Engineer: The target is the pilus assembly protein HicB.

Its sequence: MEWLVLRSLFNWFKSMATKVTIQVEKGKQEKNFSCFMVDELPDFALAGYGNTARQAIEDMYVAQKEIKELLEEEGKQMPELEFVFRFDIGSFFDYYSYLNMSGVAKKAGVNASLMRQYAMGKHEPSQKRKQQILDCLRQISQEMQTAVI

The starting antibody Fv: VH: EVQLQESGPSLVKPSQTLSLTCSVTGDSMTGGRWSWIRKFPGNKLEYMGYINYSGLTIYHPSLKSRISITRDTSKNQYYLQLNSVTTEDTATYYCARLLLRYWGQGTSVTVSS VL: DIVLTQSPATLSVTPGDSVSLSCRASQSVHKLFHWYQQKSHESPRLLIKYAKIRASGIPSRFSGSGSGTDFTLSINSVETEDFGMYFCQQRPSFPSTFGGGTKLEIK

Co-folded model of the target and the binder:
Amino acid sequence: MEWLVLRSLFNWFKSMATKVTIQVEKGKQEKNFSCFMVDELPDFALAGYGNTARQAIEDMYVAQKEIKELLEEEGKQMPELEFVFRFDIGSFFDYYSYLNMSGVAKKAGVNASLMRQYAMGKHEPSQKRKQQILDCLRQISQEMQTAVI
Amino acid sequence: EVQLQESGPSLVKPSQTLSLTCSVTGDSMTGGRWSWIRKFPGNKLEYMGYINYSGLTIYHPSLKSRISITRDTSKNQYYLQLNSVTTEDTATYYCARLLLRYWGQGTSVTVSS
Amino acid sequence: DIVLTQSPATLSVTPGDSVSLSCRASQSVHKLFHWYQQKSHESPRLLIKYAKIRASGIPSRFSGSGSGTDFTLSINSVETEDFGMYFCQQRPSFPSTFGGGTKLEIK
Repeated sequence: MEWLVLRSLFNWFKSMATKVTIQVEKGKQEKNFSCFMVDELPDFALAGYGNTARQAIEDMYVAQKEIKELLEEEGKQMPELEFVFRFDIGSFFDYYSYLNMSGVAKKAGVNASLMRQYAMGKHEPSQKRKQQILDCLRQISQEMQTAVI
Repeated sequence: EVQLQESGPSLVKPSQTLSLTCSVTGDSMTGGRWSWIRKFPGNKLEYMGYINYSGLTIYHPSLKSRISITRDTSKNQYYLQLNSVTTEDTATYYCARLLLRYWGQGTSVTVSS
Repeated sequence: DIVLTQSPATLSVTPGDSVSLSCRASQSVHKLFHWYQQKSHESPRLLIKYAKIRASGIPSRFSGSGSGTDFTLSINSVETEDFGMYFCQQRPSFPSTFGGGTKLEIK
């Protein structure tokens, strides 16, 4: 009896949130950021726009609330969503604007001019280069945890 | 339910500012995005931009230098201003809401000398 | 900007005919794609959202299909109330853009 209840609760929790990836991108023009849901869901999709990456994500949450209202008019319910954000280089450094791009490039072993070209969308980093930058960012995070001011 | 109604002048001279009001009933402006769309002669639609509940404005790039969308939540209204109009701004102007589920009736604006 | 090309520009039919309207995007819009109807002297009305889903209150004779770049609006057994303009719209790219429209008219 209790095992069946626990198993039902576990399955219910597993189905409560739908995991979706949100791609965040910087456009070619200044203050031109967008985000959109890359996963396919049956009843809707999400997008947001902003003058910053953070504003684009906040606008997507506004769109989510509007879609919820629209679905309810149709007798449907929006599932609970769990977001995973994927940034291009330009939107990443806009979202984490307190990071120095040239400083991160130097620490990662990436040419600063090339990093700026990635951020402007003029060159696409390889998968290996993306991992190199990611590893650097994780190292920075770990080092900061032990710093004292 | 949600109702939207555009108001403003039907005739504007070139180089002047076009100012339109959207009056909202059946909803408070505490959430959502509040849009302006126009339809040119020849049936071409253009999404001009929107303001969201937090005051974020998003404008069509071709209009960004001369468009302003603002709101007054105490009057349950939002506004379009388009500066330096030309005859190419002659169109029917619509306000719209909820991912363009709700539209106003539209207001026809002619830009002419 | 993503360009949406609607075809045909005009479609002349007799009530009772079944028709298909085409909209082609210059690049993938996934399914962030909508159809609107506008009758004479009326505001646009949302018909189909996310390529395939009828909006509230839309008759079952309307259906949408497609994803990516090629989209179709189908009307089974056109009724006299269906004559008017039909527009497609894309959402994932800013600015959001509309197609040039298809006029559905009585033959």

Where does the Fv sit?

Analyst: Across an acidic helix bearing D59, E66, E69 and E73, and the neighboring strands and loops around F36, F44 and Y49. All structures and binding outcomes here are computed, not measured. Numbering is sequential along each chain. Binder residues carry VH or VL, and unlabelled ones belong to the target.

Engineer: With the start as the running best, what does VH L56I/VH L98F/VL P92Y do?

Analyst: Predicted binding is about the same. In CDR-L3, VL Y92 gains packing on F36 and a backbone hydrogen bond to Y49, while VH F98 adds L70 to its helix contacts. VH I56 keeps Q55 but loses D59. Gains and losses may cancel, and the mutations are not kept.

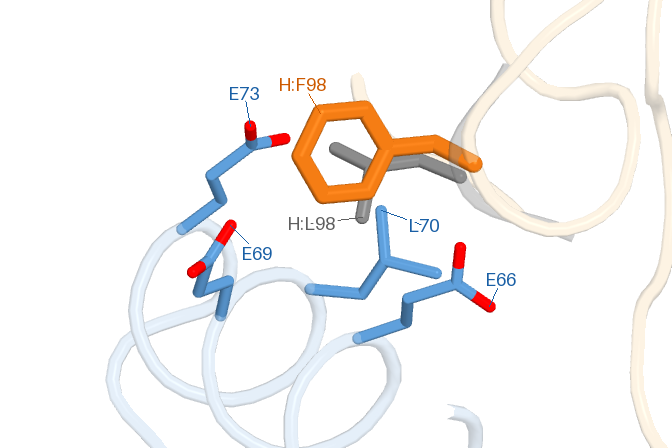
VH L98F beside E66, E69 and L70, with the old side chain gray, the new one orange and target residues blue. Each close-up shows one of several predicted models, with close polar atoms joined by dashes; some don't hold up in repeat predictions, and the text doesn't count them.

Engineer: What about VH R97Y/VH L98N, in CDR-H3?

Analyst: That is a poorer predicted binder. VH R97 forms salt bridges with E66 and E69, and VH L98 lies against both, whereas the replacements only graze E66. Removing positive charge and packing together probably suits this acidic helix badly.

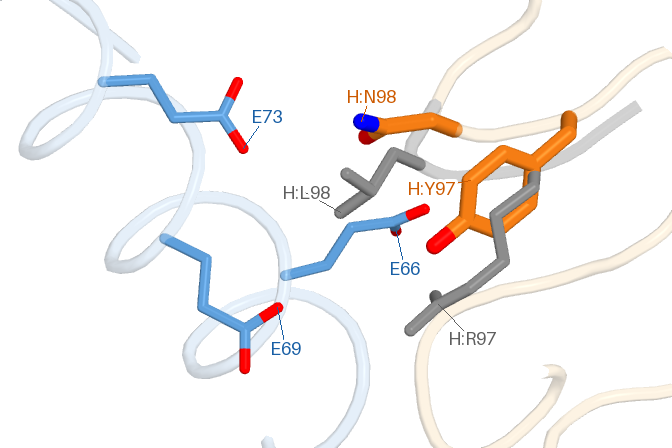
VH R97Y/VH L98N near E66, E69 and E73.

Engineer: And VH I58Y/VH L99Q/VH R101P?

Analyst: It is a poorer predicted binder than the start. In CDR-H2, VH Y58 retains G50 but loses Y49. In CDR-H3, both the glutamine and the proline give up L70. Reduced cover of these hydrophobic side chains is a plausible cause.

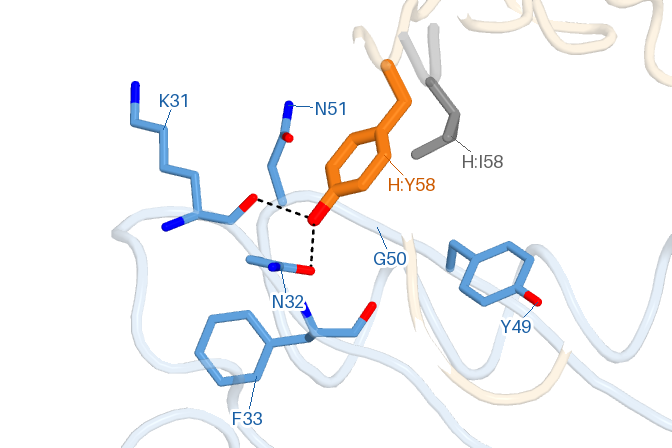
VH I58Y with Y49, G50 and N51.

Engineer: How does VL Y50L/VL I53V/VL S56L fare in CDR-L2?

Analyst: It makes a comparable predicted binder. VL L50 still rests against D43 and F44, but lacks the tyrosine's packing and hydrogen bond at A45. VL V53 loses D43, and VL L56 has no stable partner. These contacts seem to contribute little.

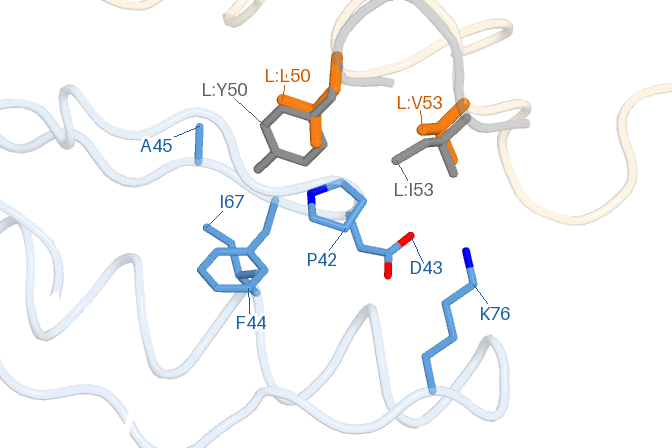
VL Y50L/VL I53V beside D43, F44 and A45.

Engineer: What comes of VH I58P/VH R101L/VH Y102F?

Analyst: A poorer predicted binder. VH P58 holds Y49 but not G50, and VH L101 leaves L70. VH F102 lacks the hydroxyl that lets tyrosine hydrogen-bond to E73, and loses that contact entirely. Any of these losses could matter.

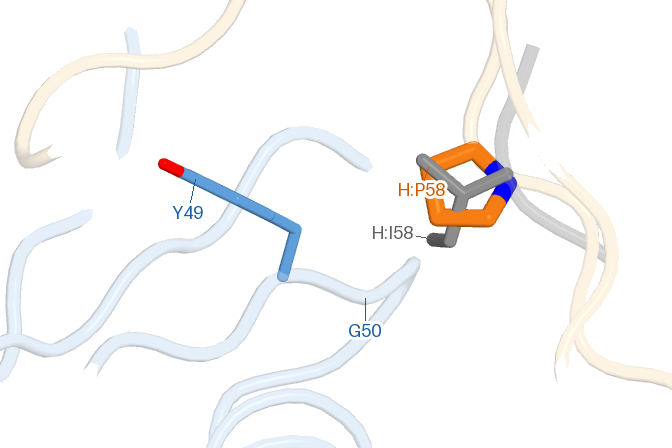
VH I58P next to Y49 and G50.

Engineer: What does VL K31V/VL Y50V do?

Analyst: The variant is neither a better nor a poorer predicted binder. The valines cannot supply the side-chain hydrogen bonds to the L41 and A45 backbones, but VL V31 still touches E40 and VL V50 touches F44. Those bonds appear dispensable.

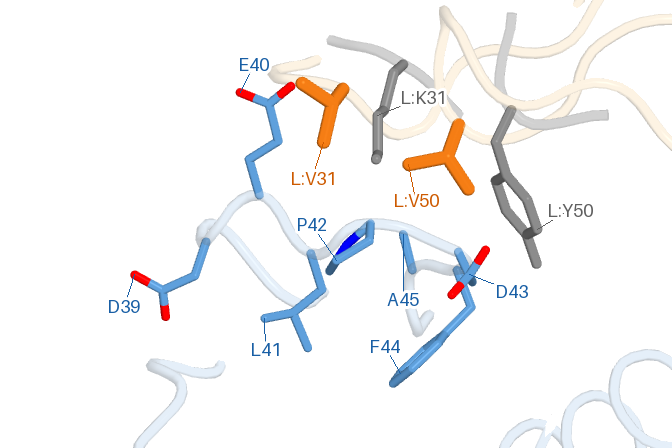
VL K31V/VL Y50V along E40, L41, F44 and A45.

Engineer: And VH R33Y/VH I58L/VL Y50Q?

Analyst: This is a far poorer predicted binder. Its placement on the target is too uncertain to describe new contacts. The original VH R33, in CDR-H1, forms salt bridges with D59 and E66 and lies across V62 and A63. Its replacement is a suspect, though the three mutations cannot be separated.

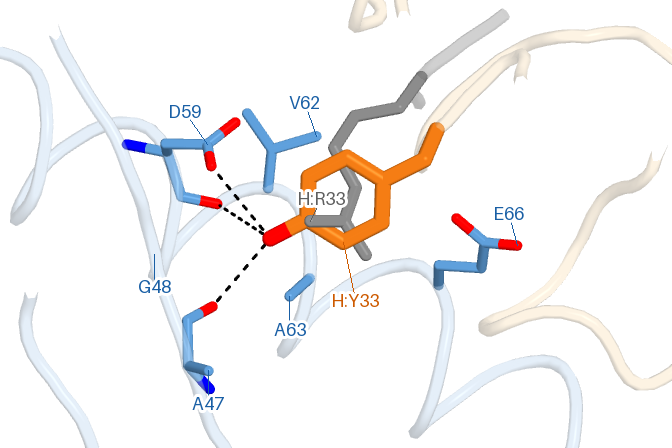
VH R33Y with D59, V62, A63 and E66.

Engineer: How about VH G32L/VH Y50W/VH L98W?

Analyst: The result is a much poorer predicted binder. VH L32 presses on E66, VH W50 gains Y49 but loses the hydrogen bond to D59, and VH W98 trades E66 for L70. Both VH R33 and VH R97 lose their salt bridges to E66, suggesting that the added bulk disturbs the fit against the helix.

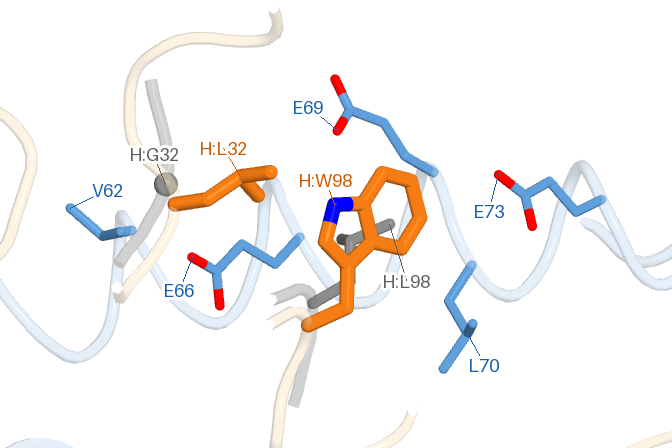
VH G32L/VH L98W facing E66, E69 and L70.

Engineer: What happens with VH I58V/VH Y102F?

Analyst: It gives a poorer predicted binder. The shorter VH V58 no longer reaches G50, and VH F102 again loses E73. VH R33 also drops its bonds to E66 and finds the A47 backbone. Removing just a methyl and a hydroxyl seems enough to unsettle this surface.

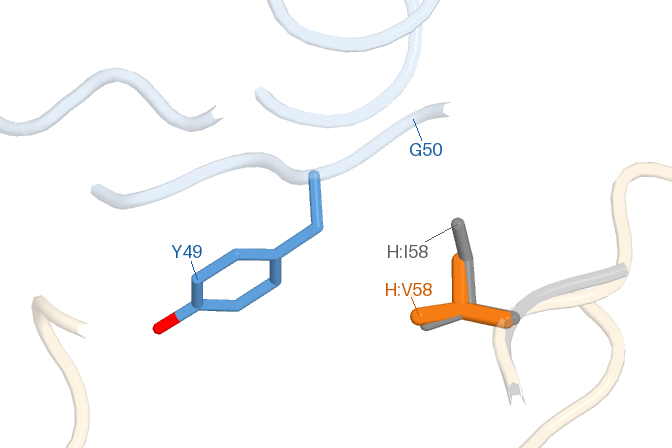
VH I58V beside Y49 and G50.

Engineer: And VH L56N/VL P92H?

Analyst: This variant is a better predicted binder and becomes the running best. VH N56 gives up the leucine's packing on Q55 and D59. Where proline only brushes Y49, VL H92 makes a backbone hydrogen bond to it and also meets F36. Replacing proline frees a backbone NH, which may help. Yet VL Y92 makes the same contacts in a variant with no net gain, so neither mutation earns sole credit.

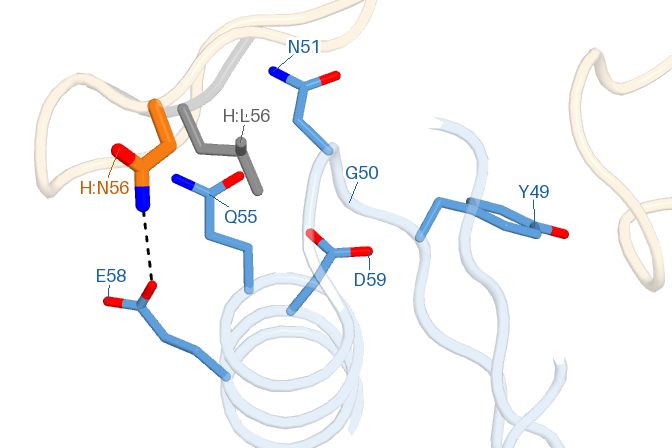
VH L56N near Q55, E58 and D59.

Engineer: With those two carried forward, what does VH R101K/VL H30R do?

Analyst: Predicted binding stays level, so neither is kept. VH K101 holds L70 and adds a salt bridge to E73, while VL R30 swaps F36 packing for a hydrogen bond to the V38 backbone. VH R33 loses some packing and its E66 salt bridge, so that bridge is apparently not always essential.

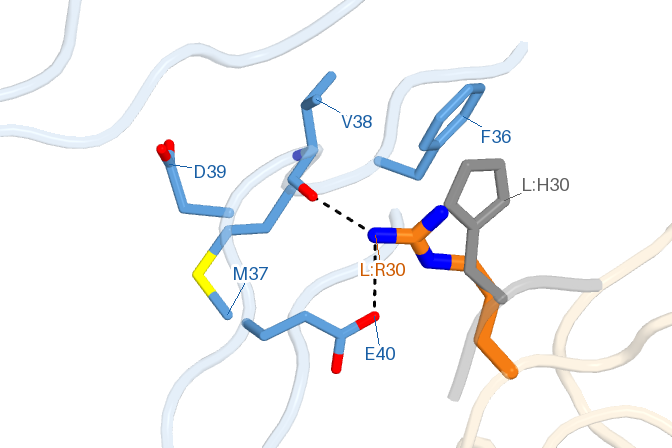
VL H30R alongside F36, M37 and V38.

Engineer: What about VL K49W/VL Y50T/VL F94Y?

Analyst: It is about as good a predicted binder as the running best. In the framework, VL W49 replaces a salt bridge to E74 with packing on I67, L70 and L71, perhaps an even trade. VL T50 keeps F44 but loses A45, and VL Y94 preserves the contact with Y49.

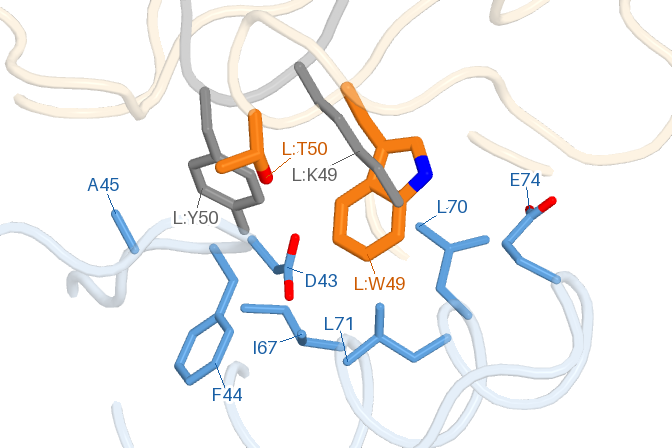
VL K49W/VL Y50T among F44, I67, L70, L71 and E74.

Engineer: How does VH R33Y/VL L32W fare?

Analyst: A far poorer predicted binder results. VH Y33 hydrogen-bonds to D59, but being neutral it forms neither salt bridge, and it loses packing on V62 and E66. In CDR-L1, VL W32 gains F36 and M37 while leaving A47. Both variants containing VH R33Y fall sharply, which implicates it without isolating it.

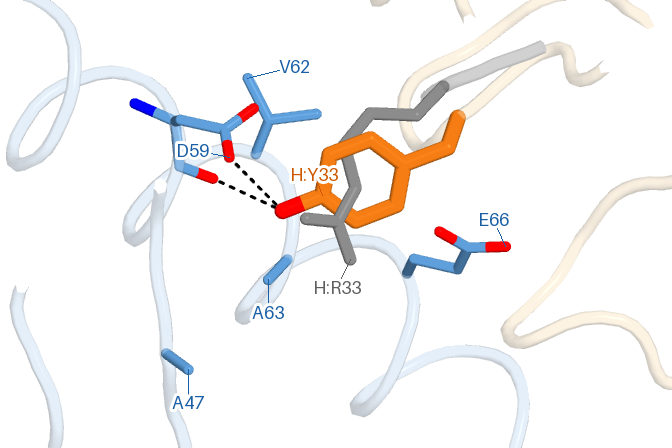
VH R33Y amid D59, A63 and E66.

Engineer: And VH R33H/VH N56F/VL S56N?

Analyst: That is a similar predicted binder, and the running best stands. VH H33 replaces the salt bridges with hydrogen bonds to both D59 and E66, and stays against V62 and A63. VH F56 gains packing on G50 and Q55, while VL N56 remains peripheral. A compact polar ring may substitute for arginine, unless the phenylalanine masks a cost.

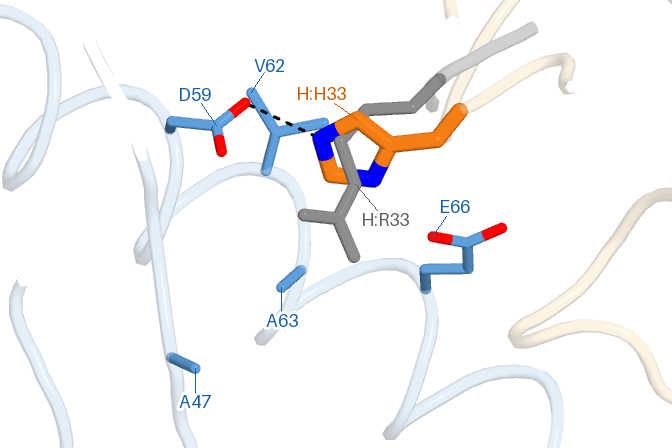
VH R33H with D59, V62, A63 and E66.

Engineer: What comes of VH R33W/VH N56Y/VH I58T?

Analyst: These make a poorer predicted binder. VH W33 hydrogen-bonds to D59 and reaches G48 and Y49, but abandons V62 and E66. VH Y56 rests on Q55, and VH T58 loses most of the isoleucine's packing. The bulky indole, the smaller polar threonine or both may be responsible.

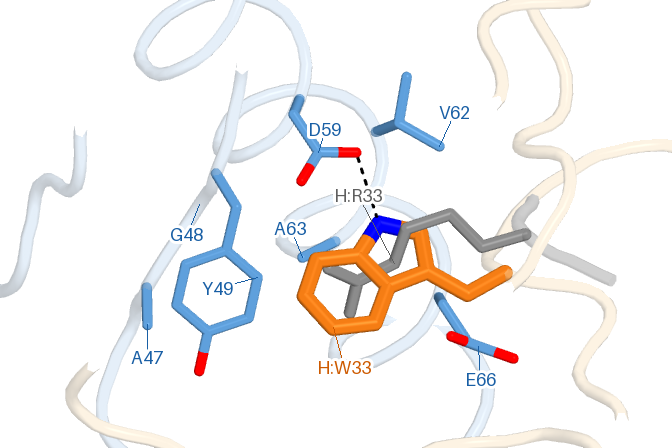
VH R33W near G48, Y49, D59 and E66.

Engineer: How about VL H30R/VL A55V/VL S96L?

Analyst: It is a better predicted binder, and all three are kept. In CDR-L3, VL L96 lies against Y49, where serine has no lasting contact. VL R30 covers V38 as well as F36, despite the like charge of R86 nearby, and VL V55 has no stable partner. VL F94 gains backbone hydrogen bonds to N32 and S34, while VL H92 loses its bond to Y49. A closer fit along the strands is a likely reason, but no mutation is isolated.

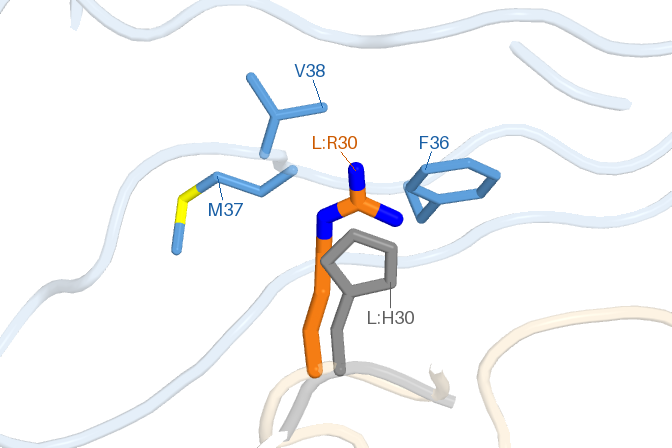
VL H30R beside F36, M37 and V38.

Engineer: Which design is best overall?

Analyst: The one carrying VH L56N/VL H30R/VL A55V/VL P92H/VL S96L. It is a far better predicted binder than the start, with a confidently modelled interface.

Its sequences: VH: EVQLQESGPSLVKPSQTLSLTCSVTGDSMTGGRWSWIRKFPGNKLEYMGYINYSGNTIYHPSLKSRISITRDTSKNQYYLQLNSVTTEDTATYYCARLLLRYWGQGTSVTVSS VL: DIVLTQSPATLSVTPGDSVSLSCRASQSVRKLFHWYQQKSHESPRLLIKYAKIRVSGIPSRFSGSGSGTDFTLSINSVETEDFGMYFCQQRHSFPLTFGGGTKLEIK

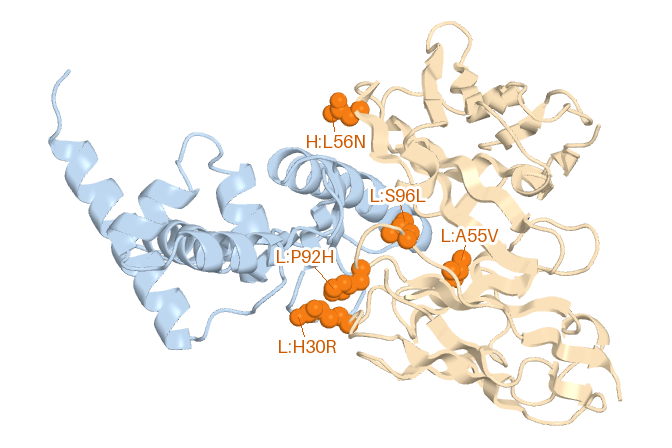
The whole final complex, with the target pale blue, the binder pale orange and the mutated side chains as orange spheres.

Engineer: So what does this target want from a binder?

Analyst: Mutations always come in groups here, so each preference is an inference. Along the acidic helix, the predictions favor positive or hydrogen-bonding side chains: VH R33, or possibly histidine, between D59 and E66, VH Y50 at D59, VH R97 at E69 and VH Y102 at E73. VH L98 and VH L99 supply moderately sized hydrophobic cover around L70.

On the strands, they favor packing around Y49 from VH I58, VL F94 and VL L96, and against F36 from VL H92 and VL R30. VL K31, VL K49 and CDR-L2 look more tolerant of change.

They disfavor tyrosine or tryptophan in place of VH R33, several bulky additions against the helix at once, and stripping CDR-H3 of its charge, packing or hydroxyl. Every variant replacing VH I58 is also a poorer predicted binder, so that isoleucine is best left in place.